This site asks a binder to cover greasy side chains while also satisfying the charges around them. The target, a DUF4426 domain-containing protein from Xanthomonadaceae, presents valines and leucines mixed with aspartates and arginines, spread over helix, strand and loop. The binder is a 63-residue helical miniprotein. All structures and changes in binding here come from computation, not experiment.

Target: MLRAASGAAPGLLLAALMLAGCGGATPPEGHANATMQEAAVTAGDVSIRASVVPTASLNPAVADRYGIPPGPGSVMLLVGVRQGPPMREAALPARISATATDLRGVRSRIEMREIRTGDLVDYVGTLRMRPPETLRFELQVEHAAGAPSRLTFSRDIYPQP

Starting binder: SKEEEEKRAVKIYFILLGILTKAEKRAAKGDKEGKKIAKIALPIVALLRRKYPPPIIKNLKQN

Predicted starting complex, target first:
């Protein structure tokens, strides 16, 4: 009973069902097993997209630009916030509150930083964790274009060679 | 194919991102050549980042 709730595949099955069934942000592909797949939500003309990448897997140029030390035991959360029609989207400045919760219910806050590349804006944060691990991310994105947007998704993180 | 085109664009993006980042650091120190390189690289990097979804940034080592 307690073991089944915390350690058994029900947590992974629940996460998969949330991704496949009715998560707050469902990518166009909709696959529950897409670890690297972008999570997204759209409200009106505001689009929010989030990706989770093990920092050990980052290209050195990306790690350098984002100021992220390479190495095992952490993931990068990358968030983009854009506004406008699909072919004319512009960066929409935002304040992002992000947390990740593991299968044991331990919640961690992720500090987000703004990185600019011309008119593009990326929000990046890192979180220490021990792969393999399943993490549920909850994002609240405050922007001037309307009510705050929410994006919730889960990711299974595997050890990197 | 479109998959092969994307893989090439990702490689180009990483190369140009490295060039841009170094050039911006040089430009911040007053290096005129760094400033020139950054001006040329920035719009291309921004275009590639905008055209391809965030997975292109996720260090997809497909070599």
């Amino acid at each position: 009973m307690l073991r089944a709730a915390s350690g058994a595949a029900p947590g992974l099955l629940l996460a998969a069902l949330m991704l496949a069934g009715c998560g707050g942000a469902t990518p166009p592909e909709g696959h529950a097993n897409a670890t690297m797949q972008e999570a997204a939500v759209t409200a009106g003309d505001v689009s929010i997209r989030a990706s989770v990448v093990p920092t050990a897997s980052l290209n050195p140029a990306v790690a350098d630009r984002y100021g992220i030390p390479p190495g095992p035991g952490s993931v990068m959360l990358l968030v983009g916030v854009r506004q406008g029609p699909p072919m004319r989207e512009a960066a929409l400045p935002a304040r992002i509150s992000a947390t990740a919760t593991d299968l044991r219910g331990v919640r961690s806050r992720i500090e987000m930083r703004e990185i600019r590349t011309g008119d593009l804006v990326d929000y990046v944060g890192t979180l220490r964790m021990r792969p393999p691990e399943t993490l549920r991310f909850e994002l609240q994105v405050e922007h001037a274009a309307g009510a705050p947007s929410r994006l919730t998704f889960s990711r299974d993180i595997y050890p990197q060679p | 194919s479109k998959e092969e085109e994307e893989k090439r664009a990702v490689k180009i993006y990483f190369i140009l991102l490295g060039i841009l980042t170094k050039a911006e650091k040089r430009a911040a120190k007053g290096d005129k050549e760094g400033k020139k390189i950054a001006k040329i690289a920035l719009p291309i990097v921004a275009l590639l980042r905008r055209k391809y979804p965030p997975p292109i940034i996720k260090n997809l080592k497909q070599n």

Each trial applies swaps to the incumbent, the best design so far, and is judged against it.

## Trial 1: E24V/V45L

Binder E24, on helix 1, forms a salt bridge with target R65, while V45, on helix 2, grazes target T117. Changing them to valine and leucine is predicted to impair binding severely, and no reliable pose emerges. Losing the charge pair is a plausible cause, though the bulkier leucine may contribute.

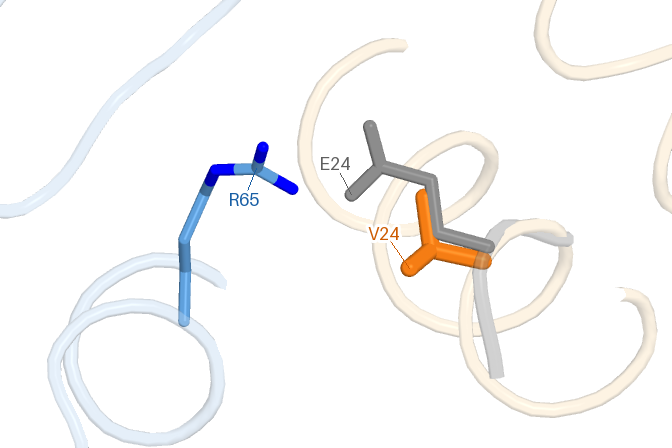
E24V at target R65, with the old side chain gray, the new one orange and target residues blue, as in all close-ups. Here and below, any dashes link polar atoms that lie close in one sampled model; a bond that most other predictions lack is treated as absent in the text.

## Trial 2: E24H

Here histidine alone replaces the glutamate paired with target R65. The modelled interaction gets much weaker, with no dependable placement. Histidine is polar but mostly uncharged, so polarity alone seems insufficient opposite this arginine.

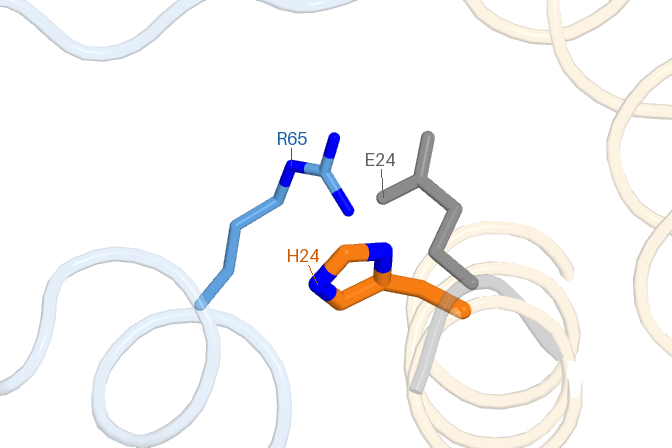
E24H beside target R65.

## Trial 3: L17Y/L42I

Binder L17 rests against A61, V62 and R65 on the target's helix, and L42 against target T117 and G118. With tyrosine and isoleucine in their places, the design is predicted to bind far more weakly. Its pose is uncertain. The ring may crowd the helix, or isoleucine's branching may fit poorly.

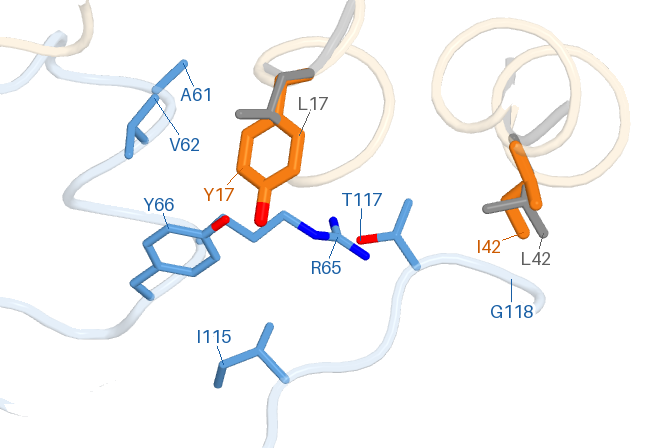
L17Y/L42I near target A61, V62, R65, T117 and G118.

## Trial 4: K39E/R49Q

Binder K39 has no lasting target contact, whereas R49 lies on target L120 and pairs with D122. The double swap is predicted to be strongly deleterious, and the complex cannot be modelled reliably. Glutamine cannot form the salt bridge to target D122, which is my main suspect, although K39E also reverses a charge.

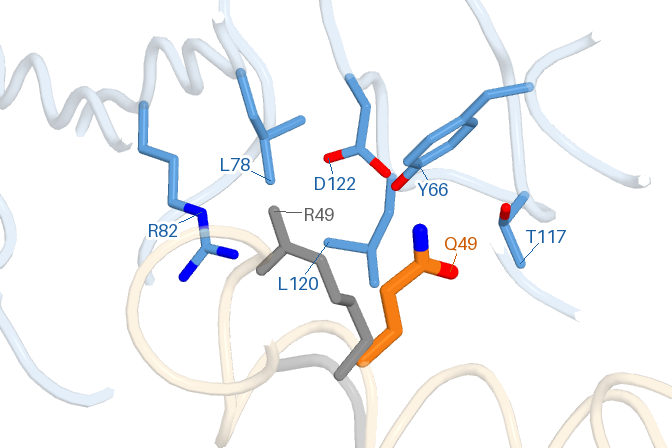
R49Q near target L120 and D122.

## Trial 5: L17E/R49F

Glutamate replaces the leucine on target A61, V62 and R65, and phenylalanine replaces the arginine at target L120 and D122. This is predicted to impair binding. The binder adopts a different pose, with E17 against target N59 and F49 on target V53, L58 and M76. The ring finds hydrophobic partners, but apparently too little to offset both original sets of contacts.

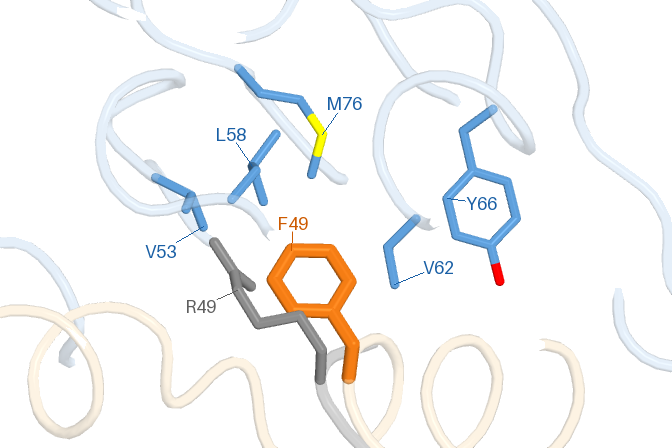
R49F near target V53, L58 and M76.

## Trial 6: F14N/L42P

Binder F14 covers target N59 and V62, and L42 covers target T117 and G118. With asparagine and proline there, the modelled interaction gets weaker. In a shifted pose, N14 hydrogen-bonds to target N59 but no longer reaches V62, while binder P42 and V45 touch target T117. Both swaps shed hydrophobic surface, and proline may also strain helix 2.

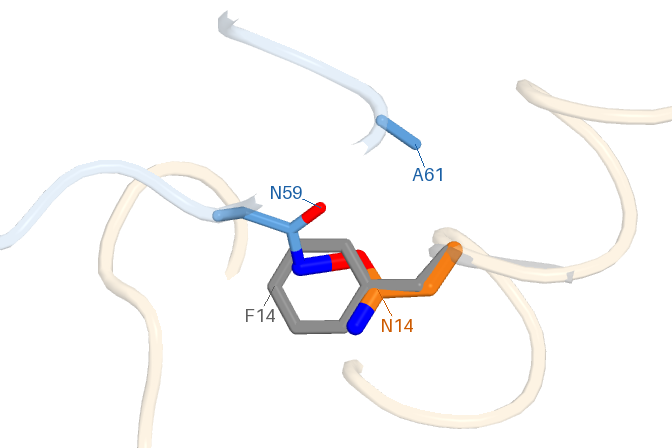
F14N near target N59 and A61.

## Trial 7: F14H/R50Y

Binder F14, on target N59 and V62, becomes histidine. R50, which touches target L120 and hydrogen-bonds to the E89 backbone, becomes tyrosine. The variant is predicted to bind much more weakly and lacks a trustworthy pose. Reduced hydrophobicity at 14 or the loss of a flexible cation at 50 could be responsible.

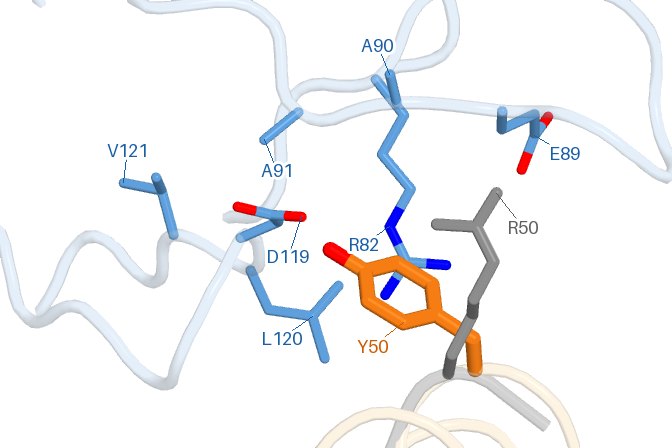
R50Y near target R82, E89, D119 and L120.

## Trial 8: K61Q

Binder K61, late in helix 2, has no persistent partner on the target. Glutamine here is predicted to be neutral. The pose moves, but Q61 makes no stable contact either, so there seems little to gain or lose in this arrangement.

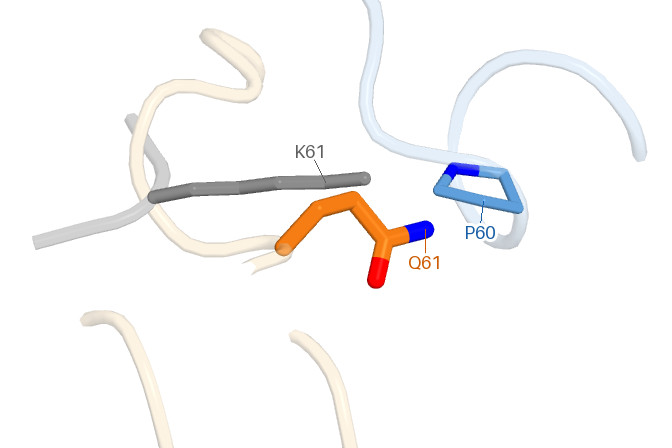
K61Q with target P60.

## Trial 9: K25R

Binder K25 forms a salt bridge with target D64. Arginine is predicted to improve binding, and this design becomes the incumbent. The pose adjusts, and R25 keeps the bridge while adding a hydrogen bond to the D64 backbone. The guanidinium group's additional hydrogen-bond donors probably let it serve both partners.

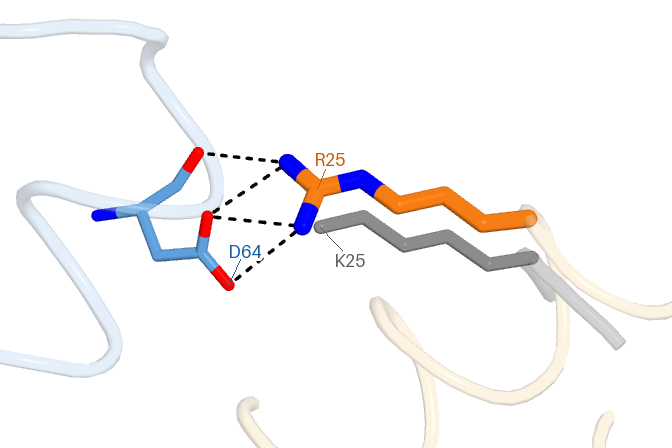
K25R beside target D64.

## Trial 10: A46E

Binder A46 only brushes target T117 and L120. Putting glutamate there is predicted to be highly deleterious, leaving no credible pose. There may be little room for a larger side chain, and an acid would also sit near target D119.

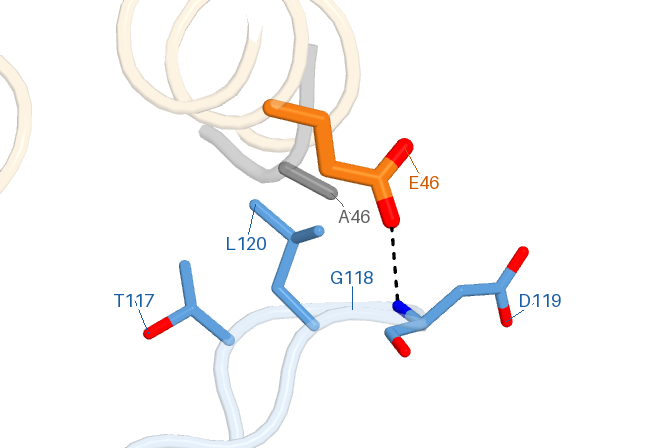
A46E facing target T117, G118, D119 and L120.

## Trial 11: E24N

Asparagine now replaces the binder glutamate that pairs with target R65. The modelled interaction gets far weaker, and the placement is unreliable. Valine, histidine and asparagine differ in shape and polarity but all lack a negative charge, which points to the salt bridge as the requirement.

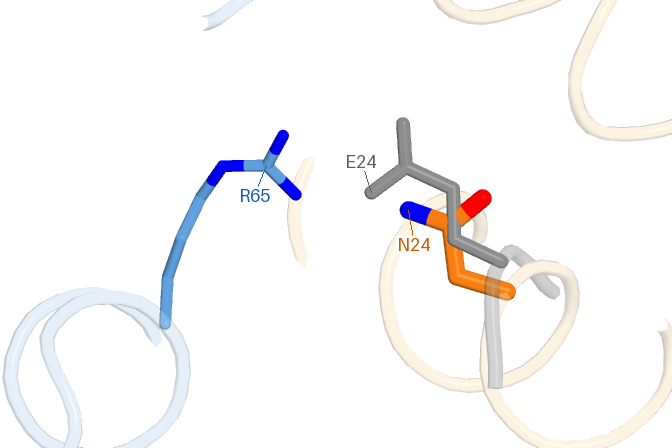
E24N beside target R65.

## Trial 12: R49G/P53R/N59Y

Binder R49 touches target L120 and pairs with D122, but in the incumbent it also lies close to the positive target R82. Binder P53 has no steady contact, and binder N59 lies against target S57, L58 and N59. Together the three swaps are predicted to be beneficial, and all are carried forward.

In the shifted pose, R53 takes over the bridge to target D122, G49 merely skims target L120, and Y59 has no lasting contact. Binder T21, V45 and I57 gain packing on target D64, T117 and E38, respectively. Moving the arginine one helical turn may preserve the charge pair while easing repulsion from R82, though no swap is tested alone.

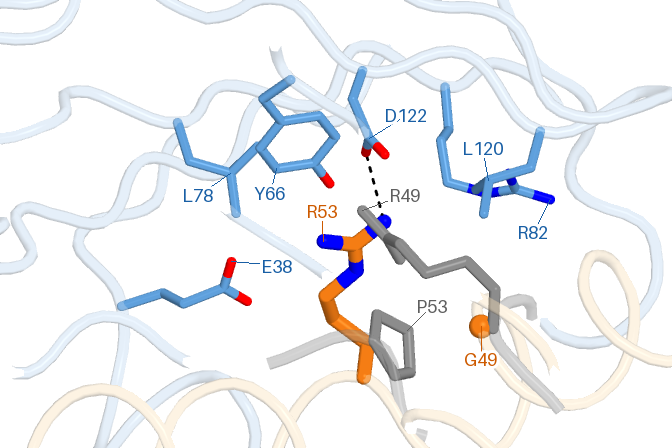
R49G/P53R near target R82, L120 and D122.

## Trial 13: E6F

Binder E6, early in helix 1, makes no regular contact with the target. Phenylalanine there is predicted to impair binding greatly. F6 finds no partner either, but the pose shifts and binder I57 trades target E38 for L78. These contacts do not explain so large a loss.

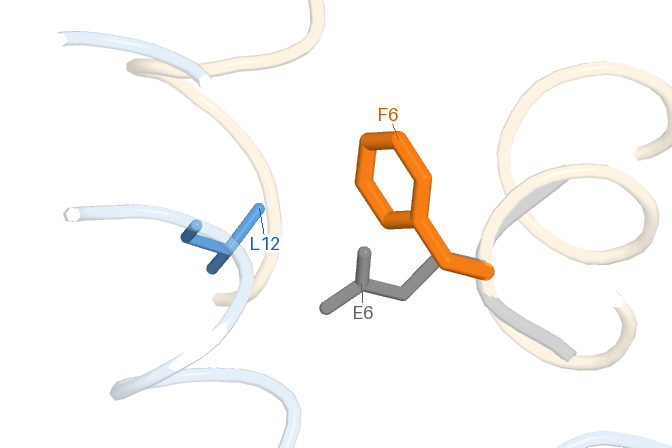
E6F with target L12.

## Trial 14: F14H/T21Y

Histidine replaces binder F14 on target N59 and V62. Tyrosine replaces T21, which sits against target D64 and R65 and hydrogen-bonds to the latter. The pair is predicted to be strongly deleterious, with no convincing pose. Tyrosine may be too large for threonine's place, but F14H also appears in trial 7 and could account for both results.

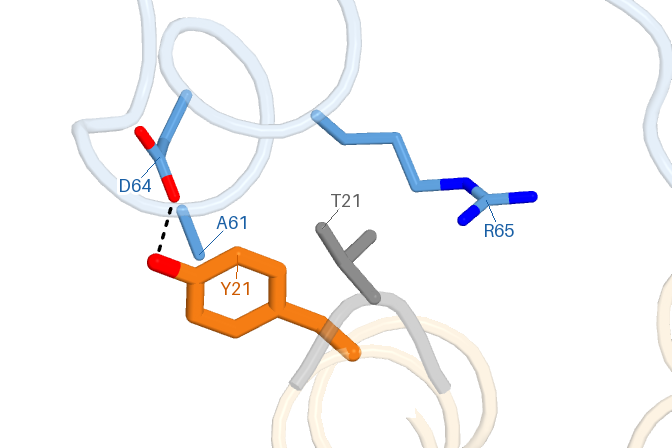
T21Y near target A61, D64 and R65.

## Trial 15: A46V/R50Q

Binder A46 lightly touches target T117, D119 and L120. In this incumbent R50 pairs with target D119 and lies against the like-charged R82. With valine and glutamine, the design is predicted to bind far more weakly, and its placement is unresolved. Glutamine cannot keep the salt bridge, and valine may crowd a close approach.

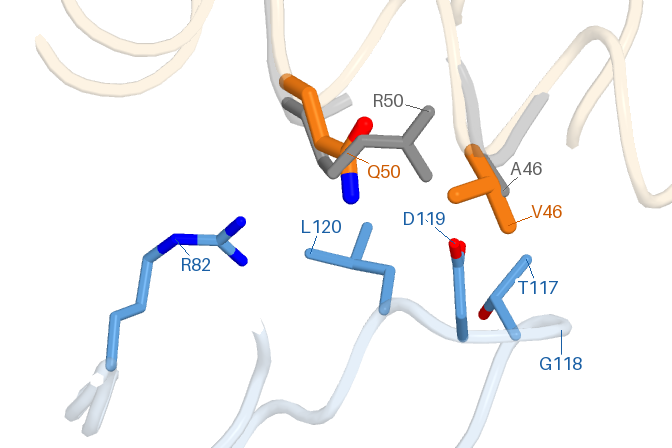
A46V/R50Q near target R82, T117, D119 and L120.

## Trial 16: R25K/R53P/Y59N

These swaps restore three starting residues. Binder R25 engages the side chain and backbone of target D64, R53 pairs with target D122, and Y59 has no steady partner. The modelled interaction gets much weaker, without a reliable pose. What remains is the starting binder plus R49G, so neither 49 nor 53 offers a cation to D122. That fits trials 4 and 5, which also remove this aspartate's partner.

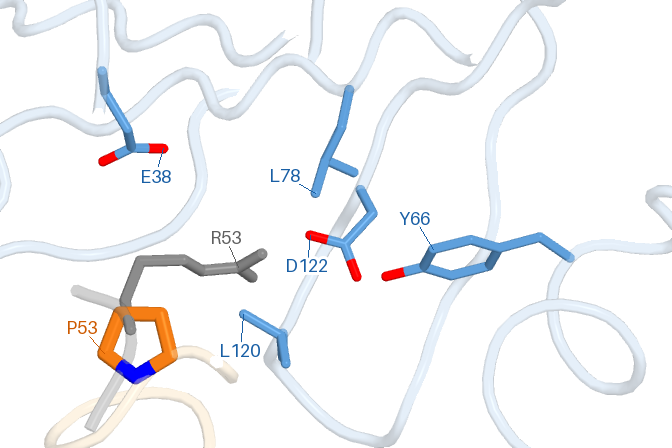
R53P near target L120 and D122.

## Trial 17: L20F/K22H/R50K

Binder L20 leans on target R65, K22 has no stable contact, and R50 pairs with target D119 beside R82. The combination is predicted to be neutral, so the incumbent stays. F20 reaches target T117 as well as R65, and K50 keeps the D119 bridge while touching L120. H22 finds no partner, and binder T21 loses its hydrogen bond to target R65. Gains and losses may cancel.

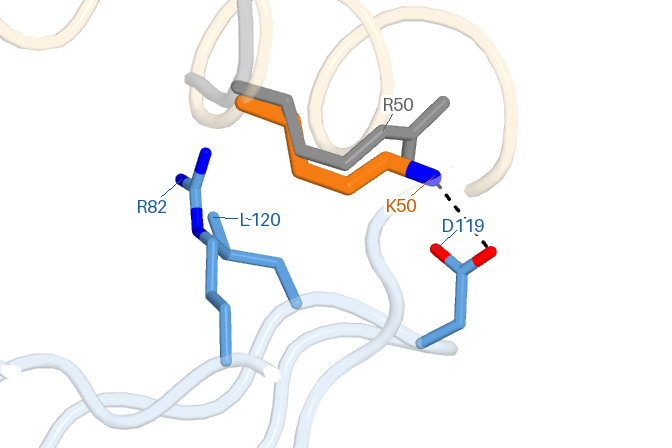
R50K near target R82, D119 and L120.

## Trial 18: L42A/A46D

Binder L42 packs against target T117 and G118, and A46 grazes target T117, D119 and L120. Alanine at 42 with aspartate at 46 is predicted to impair binding. A42 loses its contacts. D46 hydrogen-bonds to the target L120 backbone but sits against D119, acid beside acid. Binder R50 loses its bridge to that aspartate, and L20 leaves target R65. Repulsion and lost packing probably outweigh the new bond.

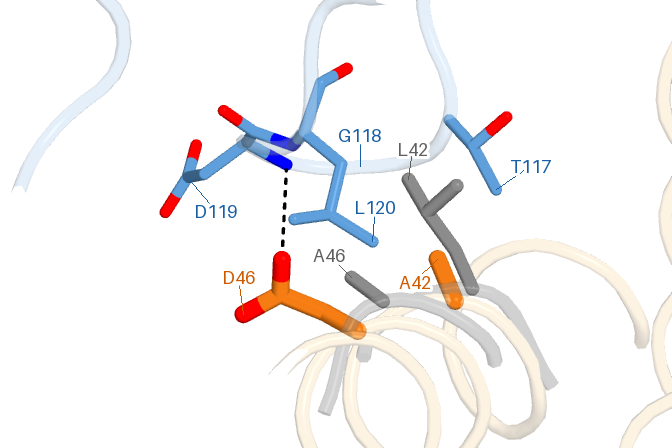
L42A/A46D facing target T117, G118, D119 and L120.

## Trial 19: R50K/K61Q

Binder R50 pairs with target D119 while close to R82, and K61 has no persistent contact. With lysine and glutamine, the design is predicted to bind more tightly and becomes the incumbent.

K50 keeps the salt bridge, touches target L120 and no longer crowds R82. Q61 hydrogen-bonds to the backbones of target M36 and V52 and packs against M36 and V53, although binder R25 loses its backbone bond to target D64. Both swaps appear in earlier neutral trials, so the benefit may depend on their pairing or on the changes accumulated since trial 8.

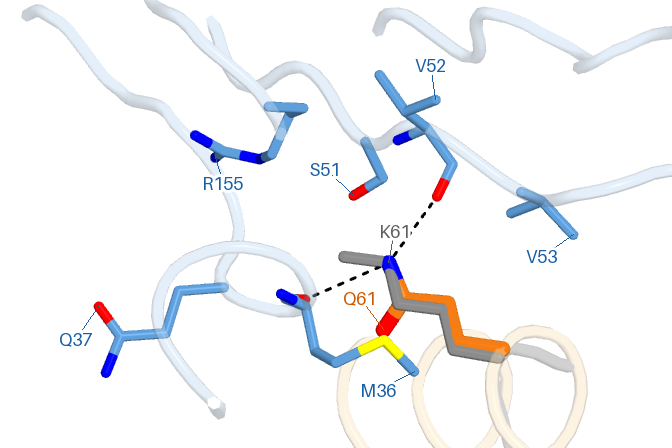
K61Q near target M36, V52 and V53.

## The resulting design

The best design overall carries K25R/R49G/R50K/P53R/N59Y/K61Q. It is predicted to bind far more tightly than the start, with a confidently modelled interface.

Final binder: SKEEEEKRAVKIYFILLGILTKAERRAAKGDKEGKKIAKIALPIVALLGKKYRPPIIKYLQQN

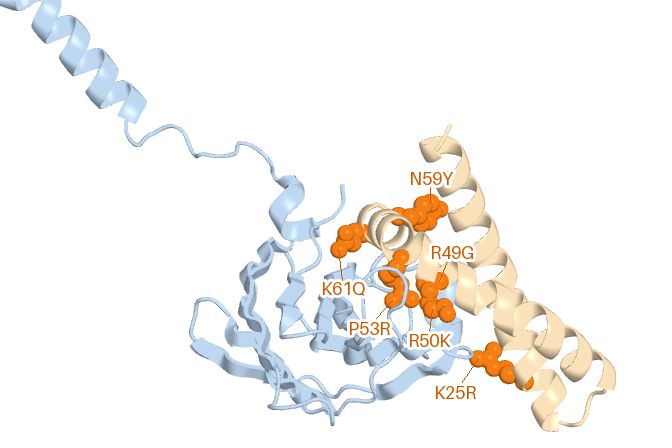
The final complex, with the target pale blue, the binder pale orange and side chains that differ from the start as orange spheres.

## What this target wants

On binder helix 1, the predictions favor complementary charges: glutamate at 24 for target R65, and arginine over lysine at 25 for target D64. Beside them, hydrophobic F14, L17 and L20 and the small, polar T21 cover the target from N59 to R65. The case for those four is less direct, since each changes only alongside other swaps.

On helix 2, they favor cations for both target aspartates, with K50 serving D119 and R53 serving D122, preferably clear of target R82. Binder L42 and V45 supply hydrophobic cover around target T117, and position 46 does best as alanine. Toward the end of the helix, I57 and L60 pack on target S51, V53 and V62, while a glutamine amide at 61 can reach the target backbone.

The predictions argue against neutralizing binder position 24, leaving target D122 or D119 without a partner, and putting acid or bulk at 46. Polar replacements at 14 and 17 also look risky, and E6F shows that even a position without target contacts can carry a large predicted cost.